# Nanobody design against a barstar domain-containing protein

The target was a barstar (barnase inhibitor) domain-containing protein from Erythrobacteraceae.

Target sequence, possibly one domain of the protein: MTEPLDRFESDWIPRLNSGAKTMFKHASPPPAMGLHSAIADTFVAELGYDSIGFNWELLDAAAGSASSRAAIGEITSAIAKDISNPSKDWLGEAAGRQCAADLLNAFDANSLTVVSNRYDGLWNPISGALVEWGFVCFDDANIALLLITEA

Starting nanobody (VHH): DVQLVESGGGLVQAGGSLRLSCAASGFTFSDDSMYWGRQAPGKGREWVSGINPDGSRAAYASSVKGRFTISRDNAKNTLYLQMNNLKPEDTALYYCARVETDDDDPTRPYISHWGQGTQVTVSS

Structure prediction before any mutation:
């Protein structure tokens, strides 16, 4: 039985291997309880990254959302262009949007939460890198980190 | 033209304090987020702290949280970093950075400018 996040990883992560650097990890959610920020912090801390507390920004998780805070749009922006050099394409808009959709569709839409380490033109690195864009996605069964850092 | 000029670095004993300043000119300072970064000898660049345009949200690397405080004075076009309880591992060149948003894509902030840096050396 192929787990949907394993399929996402095999389909997309190898294509995110030039320019900026990508780290993708997924697991069962940690036993943390409470706010989405605490769940995200627990997971990234287990991976050896910094906790950022209330600086995790909640996004609109619906894959078809047109909201300015839509997870689909934010993830697309993070992977369509090289975050180290925004004048250069990475996956490009069309493939980037498909990648973002495939990630979000690997989760249960009814319980999916997506948080980002960016808001209001500010980002809060968890890796210590100067330029970074990270997403934690989770539902009742799965949690994943998509982390993009400058090369 | 845009300039970012850091000051306030120096030699200090472990446990001591320093206050860094970053004087900004050539742009509308209050429109942009600002960062402090640092680079120790033989290491890559490290993010230290960031602050949003009106100063209402700030963030810190875990290694400095509780010891460092970022602030800004938009009337003086100046960014600050108060560094307390300094440790030898804080020794680095400290620099400020301007974070801009692309006019054509406001979801894509980027670092557009940074200063030359000010050296902080913490002796044990």

All structures and binding effects described here were predicted by computation, and none were measured.

## CDR2 and positions in the neighbouring loops

The first mutant changed proline 53 to aspartate in the nanobody's CDR2 (numbering is sequential along each chain), and computed binding stayed about the same. The starting design, which served as the template, had no reliable placement on the target, so there were no earlier contacts to compare. Asp53 made no consistent contact with the target and was not kept.

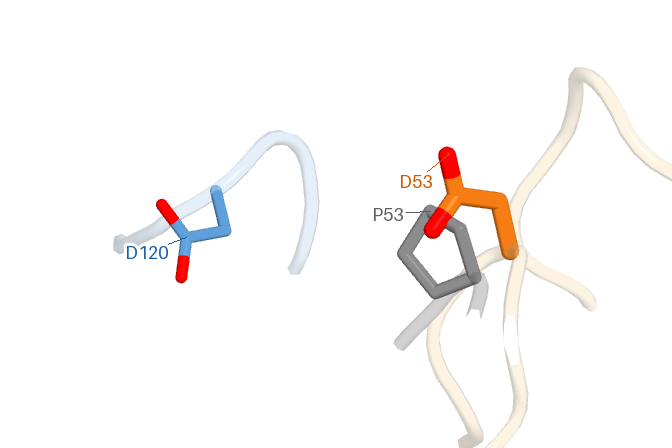
Proline 53 to aspartate is shown with target Asp120, with the old side chain in gray, the new one in orange and the target in blue. Here and below, any dashes link polar atoms that lie close in one sampled model; the text counts only contacts that most of the models share.

Mutating arginine 57 to tyrosine, also in CDR2, had a neutral predicted effect. The tyrosine hydrogen-bonded to target Asn55 and Asn124 and lay against Asn55, Tyr119 and Leu122. A ring bearing a hydroxyl can suit such a mix of polar and nonpolar neighbours, but these plausible contacts did not lift the ranking, and the template kept Arg57.

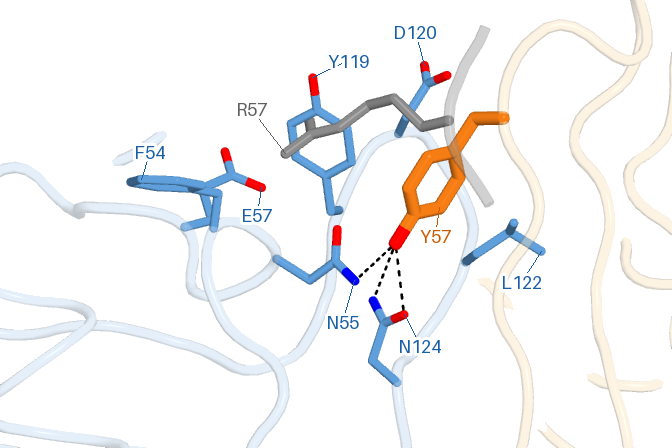
Arginine 57 to tyrosine is shown with target residues including Asn55, Tyr119, Leu122 and Asn124.

The CDR2 mutation of glycine 50 to tryptophan ranked worse. Neither mutant nor template could be positioned with confidence, so contacts could not explain the loss. One possibility was that the site had too little room for an indole ring.

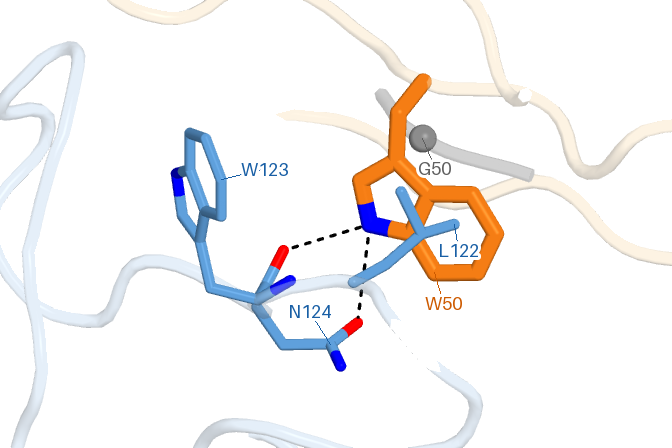
Glycine 50 to tryptophan is shown with target Leu122, Trp123 and Asn124.

Changing arginine 57 to methionine left the design about level with the template. The flexible, uncharged side chain only grazed target Asn55 and Tyr119, and the mutation was set aside.

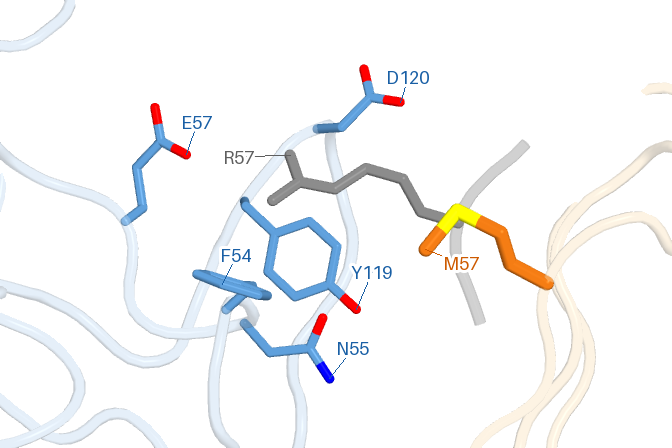
Arginine 57 to methionine is shown with target residues including Asn55, Tyr119 and Asp120.

In CDR1, serine 33 to phenylalanine gave a predicted loss. A small hydrogen-bonding side chain had become a large nonpolar one, but with no dependable model of either complex, the cause remained open.

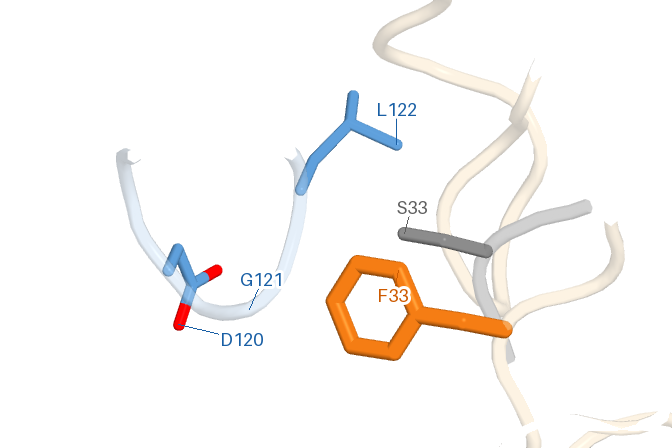
Serine 33 to phenylalanine is shown with target Asp120, Gly121 and Leu122.

In CDR3, tyrosine 110 to phenylalanine made no appreciable difference to computed binding. Phe110 rested against target Pro86, a common pairing of an aromatic ring with proline. The result suggested that the hydroxyl mattered little in this template, which retained its tyrosine.

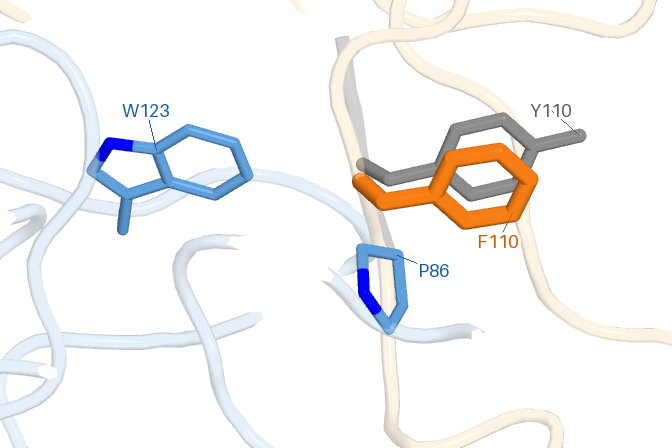
Tyrosine 110 to phenylalanine is shown with target Pro86 and Trp123.

Shortening isoleucine 51 to valine in CDR2 was neutral by the score. Val51 made only marginal contact with target Leu122, and this conservative mutation was not carried forward.

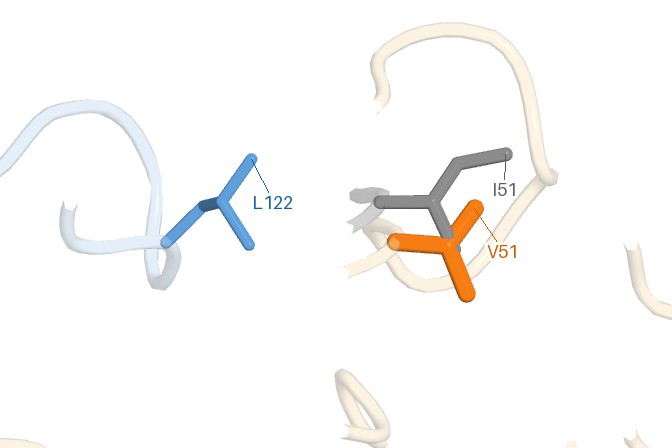
Isoleucine 51 to valine is shown with target Leu122.

With arginine 57 to isoleucine, computed binding went down. The mutant had no well-defined binding mode from which to read contacts. Since tyrosine and methionine had been tolerated here, losing the positive charge was unlikely to be the whole cause. Isoleucine's shorter reach or its branching near the backbone may have been responsible.

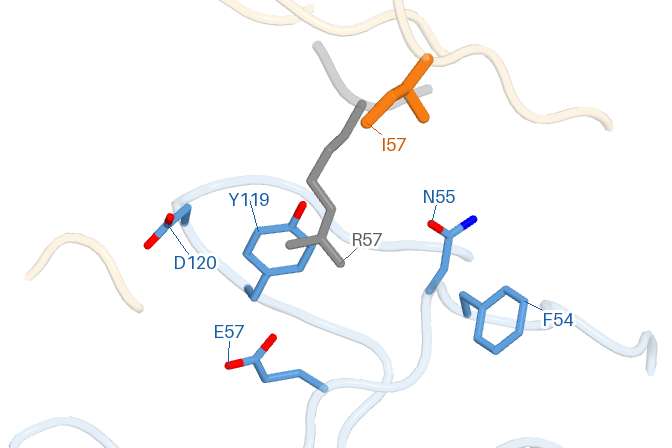
Arginine 57 to isoleucine is shown with target residues including Asn55, Tyr119 and Asp120.

The predicted effect of serine 33 to aspartate in CDR1 was negative. The placement was again too uncertain to assign contacts. With both an aromatic and an acidic replacement ranking lower, the position appeared to prefer a small, neutral residue.

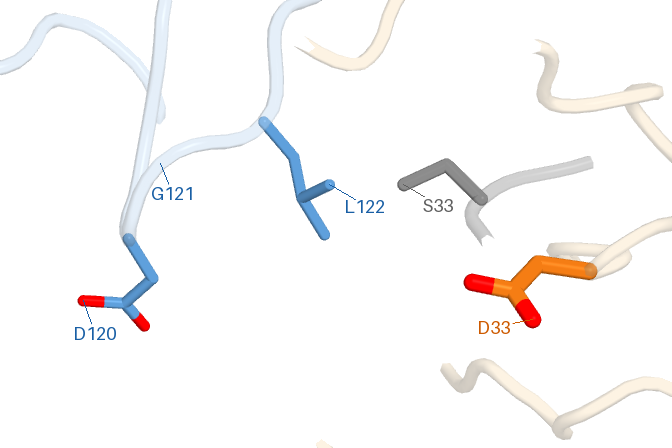
Serine 33 to aspartate is shown with target Asp120, Gly121 and Leu122.

The mutant carrying isoleucine 51 to aspartate ranked about the same as the template. Neither had a trustworthy position on the target, so the tie was weak evidence that this normally inward-facing CDR2 site could accept a charge. The starting design remained the template.

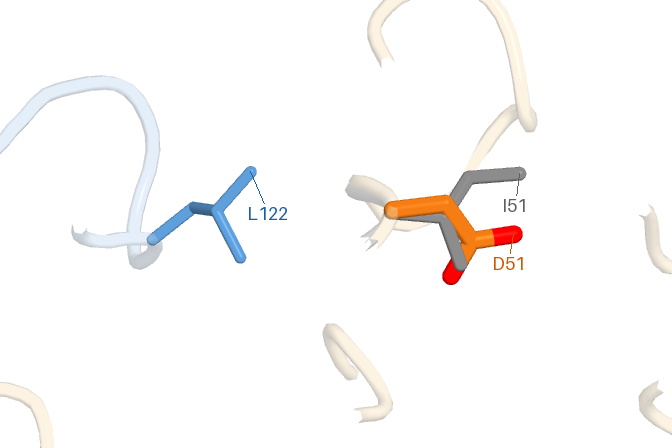
Isoleucine 51 to aspartate is shown with target Leu122.

## CDR3 and the target surface facing it

Mutating proline 109 to glycine in CDR3 produced a predicted gain. Unlike the template, the mutant could be placed on the target, with Gly109 lightly brushing target Ile83, Arg118 and Trp123. Such faint contact seemed unlikely to account for the gain alone. Removing proline's rigid ring may instead have let the loop adopt a better-fitting shape. This mutant became the template.

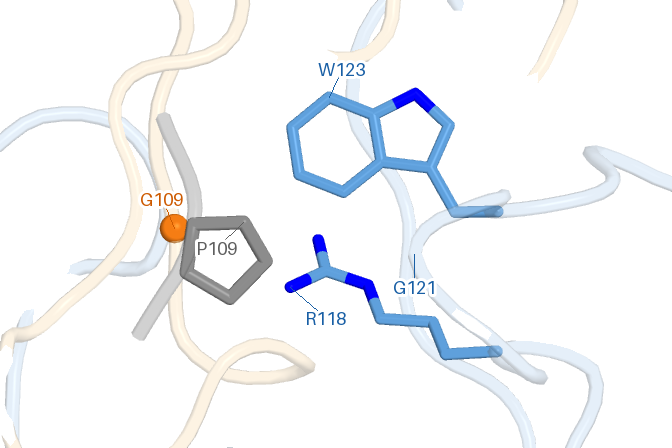
Proline 109 to glycine is shown with target Arg118, Gly121 and Trp123.

At the same position, glycine 109 to isoleucine ranked far better. Where glycine had hardly reached the target, Ile109 packed against target Gly121, Leu122 and Trp123, and its backbone hydrogen-bonded to target Arg118. A reasonable inference was that isoleucine covered this hydrophobic patch, as glycine could not, without imposing proline's backbone restriction.

Contacts also shifted along the loop. Nanobody Asp102 gained a salt bridge to target Lys81 and contact with target Pro86, while nanobody Thr107 moved its hydrogen bond from target Glu74 to Ser77. Nanobody Asp105 no longer sat near the like charge of target Glu74, and nanobody Val99 lost its packing against target Trp123. Some of the benefit may therefore have come from reseating CDR3. Ile109 was carried into the template.

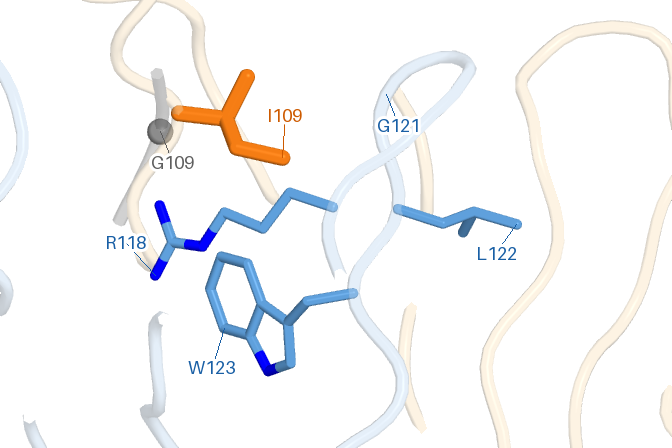
Glycine 109 to isoleucine is shown with target Arg118, Gly121, Leu122 and Trp123.

The adjacent mutation, tyrosine 110 to methionine, was inferior by the score. Methionine still met target Pro86, as tyrosine had, but nanobody Asp102 lost its contact with that proline. Together with the neutral phenylalanine result on the earlier template, this suggested that a flat aromatic ring supported the region better than a flexible chain.

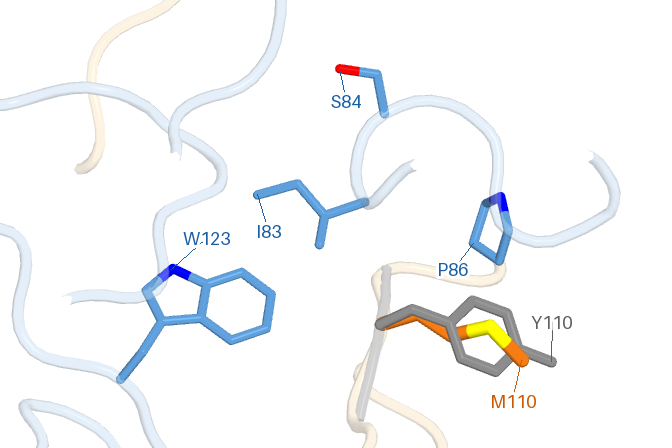
Tyrosine 110 to methionine is shown with target Ile83, Ser84, Pro86 and Trp123.

Changing arginine 108 to asparagine in CDR3 sent computed binding down. Arg108 had hydrogen-bonded to the backbone of target Ser77 and lain against Ser77, Lys81 and Trp133, whereas asparagine kept only the Trp133 contact. Arginine's reach and hydrogen bond apparently outweighed the cost of sitting near the positive charge of target Lys81, and it stayed in the template.

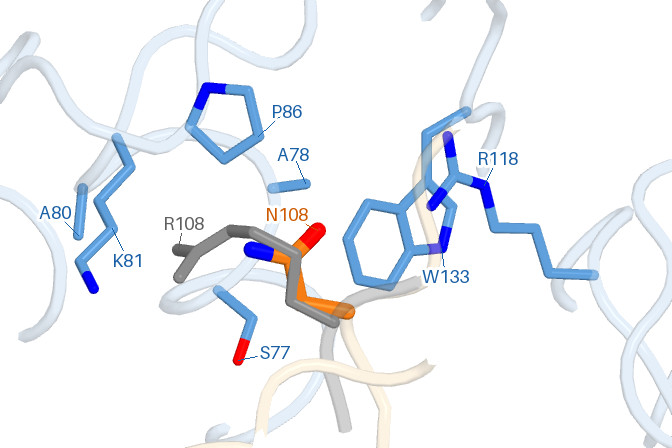
Arginine 108 to asparagine is shown with target residues including Ser77, Lys81 and Trp133.

## Around target Leu122 and Trp123

In CDR2, asparagine 52 to methionine had a negative predicted effect. Asn52 had packed against target Leu122, and methionine kept that contact while also reaching target Asp120. Elsewhere, the salt bridge between nanobody Asp102 and target Lys81 disappeared. Putting a nonpolar side chain beside a carboxylate may have been unfavorable, though the contacts did not single out a cause. The template was unchanged.

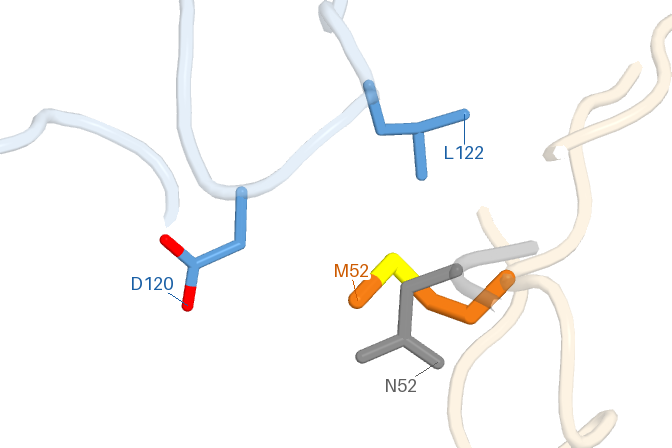
Asparagine 52 to methionine is shown with target Asp120 and Leu122.

The CDR3 mutation of isoleucine 111 to tryptophan brought a large predicted loss. Ile111 had nestled against target Trp123 and Leu130, but with tryptophan the nanobody could no longer be placed reliably. The indole was probably too bulky for a space that isoleucine already filled, and Ile111 was retained.

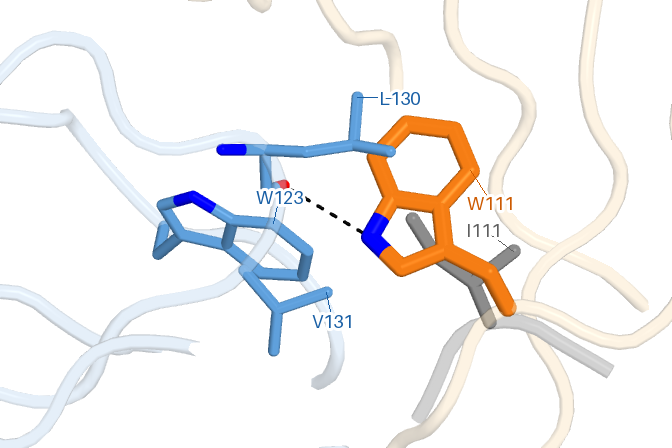
Isoleucine 111 to tryptophan is shown with target Trp123, Leu130 and Val131.

With tyrosine 35 to leucine in CDR1, computed binding went up. Tyr35 had contacted target Leu122 and Trp123 and hydrogen-bonded to the Trp123 backbone, while leucine kept only the packing against Trp123. Nanobody Val99 regained its contact with target Trp123, nanobody Thr107 came against target Trp133, and nanobody Ile111 shifted from target Leu130 to Val131. Salt bridges were lost from nanobody Arg45 to target Glu150 and from nanobody Asp102 to target Lys81.

The smaller side chain may have allowed CDR3 to settle more closely around target Trp123, repaying the lost polar interactions. Leu35 joined the template.

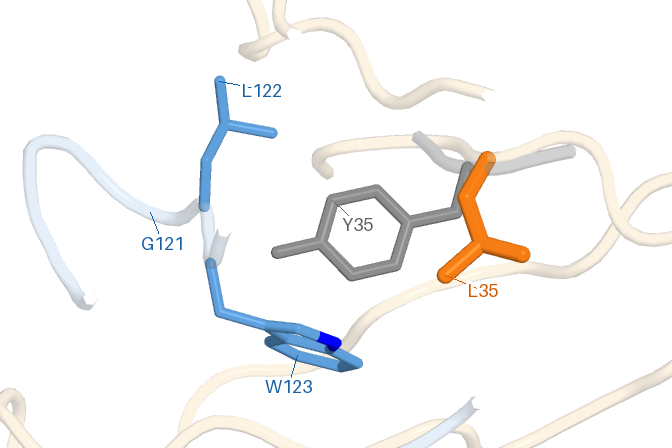
Tyrosine 35 to leucine is shown with target Gly121, Leu122 and Trp123.

## The whole interface

The best design combined tyrosine 35 to leucine with proline 109 to isoleucine, the latter reached by way of glycine. It ranked far better than the starting nanobody, and its interface was predicted with confidence.

Final sequence: DVQLVESGGGLVQAGGSLRLSCAASGFTFSDDSMLWGRQAPGKGREWVSGINPDGSRAAYASSVKGRFTISRDNAKNTLYLQMNNLKPEDTALYYCARVETDDDDPTRIYISHWGQGTQVTVSS

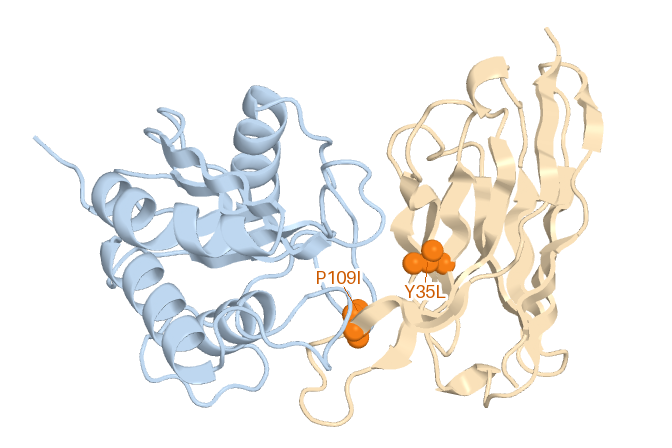
The final complex is shown with the target in pale blue, the nanobody in pale orange and the side chains that differ from the start as orange spheres.

The modelled interface centred on the target loop from Arg118 to Pro125, especially Trp123, which was contacted by nanobody Leu35, Val99, Ile109 and Ile111. Here the predictions favored medium-sized aliphatic side chains: isoleucine over glycine or proline at 109, leucine over tyrosine at 35, and isoleucine over tryptophan at 111. The nanobody framework extended the interface, with Arg45, Trp47 and Trp114 against target Leu130, although those positions were never mutated.

Around that centre, the predictions favored an aromatic ring at nanobody position 110 against target Pro86, and a long hydrogen-bond donor at 108 to reach target Ser77. They also favored small polar residues at nanobody positions 33 and 52, where Ser33 hydrogen-bonded to the backbone of target Gly121 and Asn52 lay against target Leu122. Nanobody Arg57 formed a salt bridge with target Asp120 in the final model, though tyrosine and methionine had been tolerated there in the starting design.

The choices to avoid in the nanobody, as predicted, were tryptophan at 50 or 111, phenylalanine or aspartate at 33, methionine at 52 or 110, isoleucine at 57, asparagine at 108 and proline at 109. Overall, the predictions favored a close aliphatic fit around target Trp123, even when it came at the expense of salt bridges elsewhere.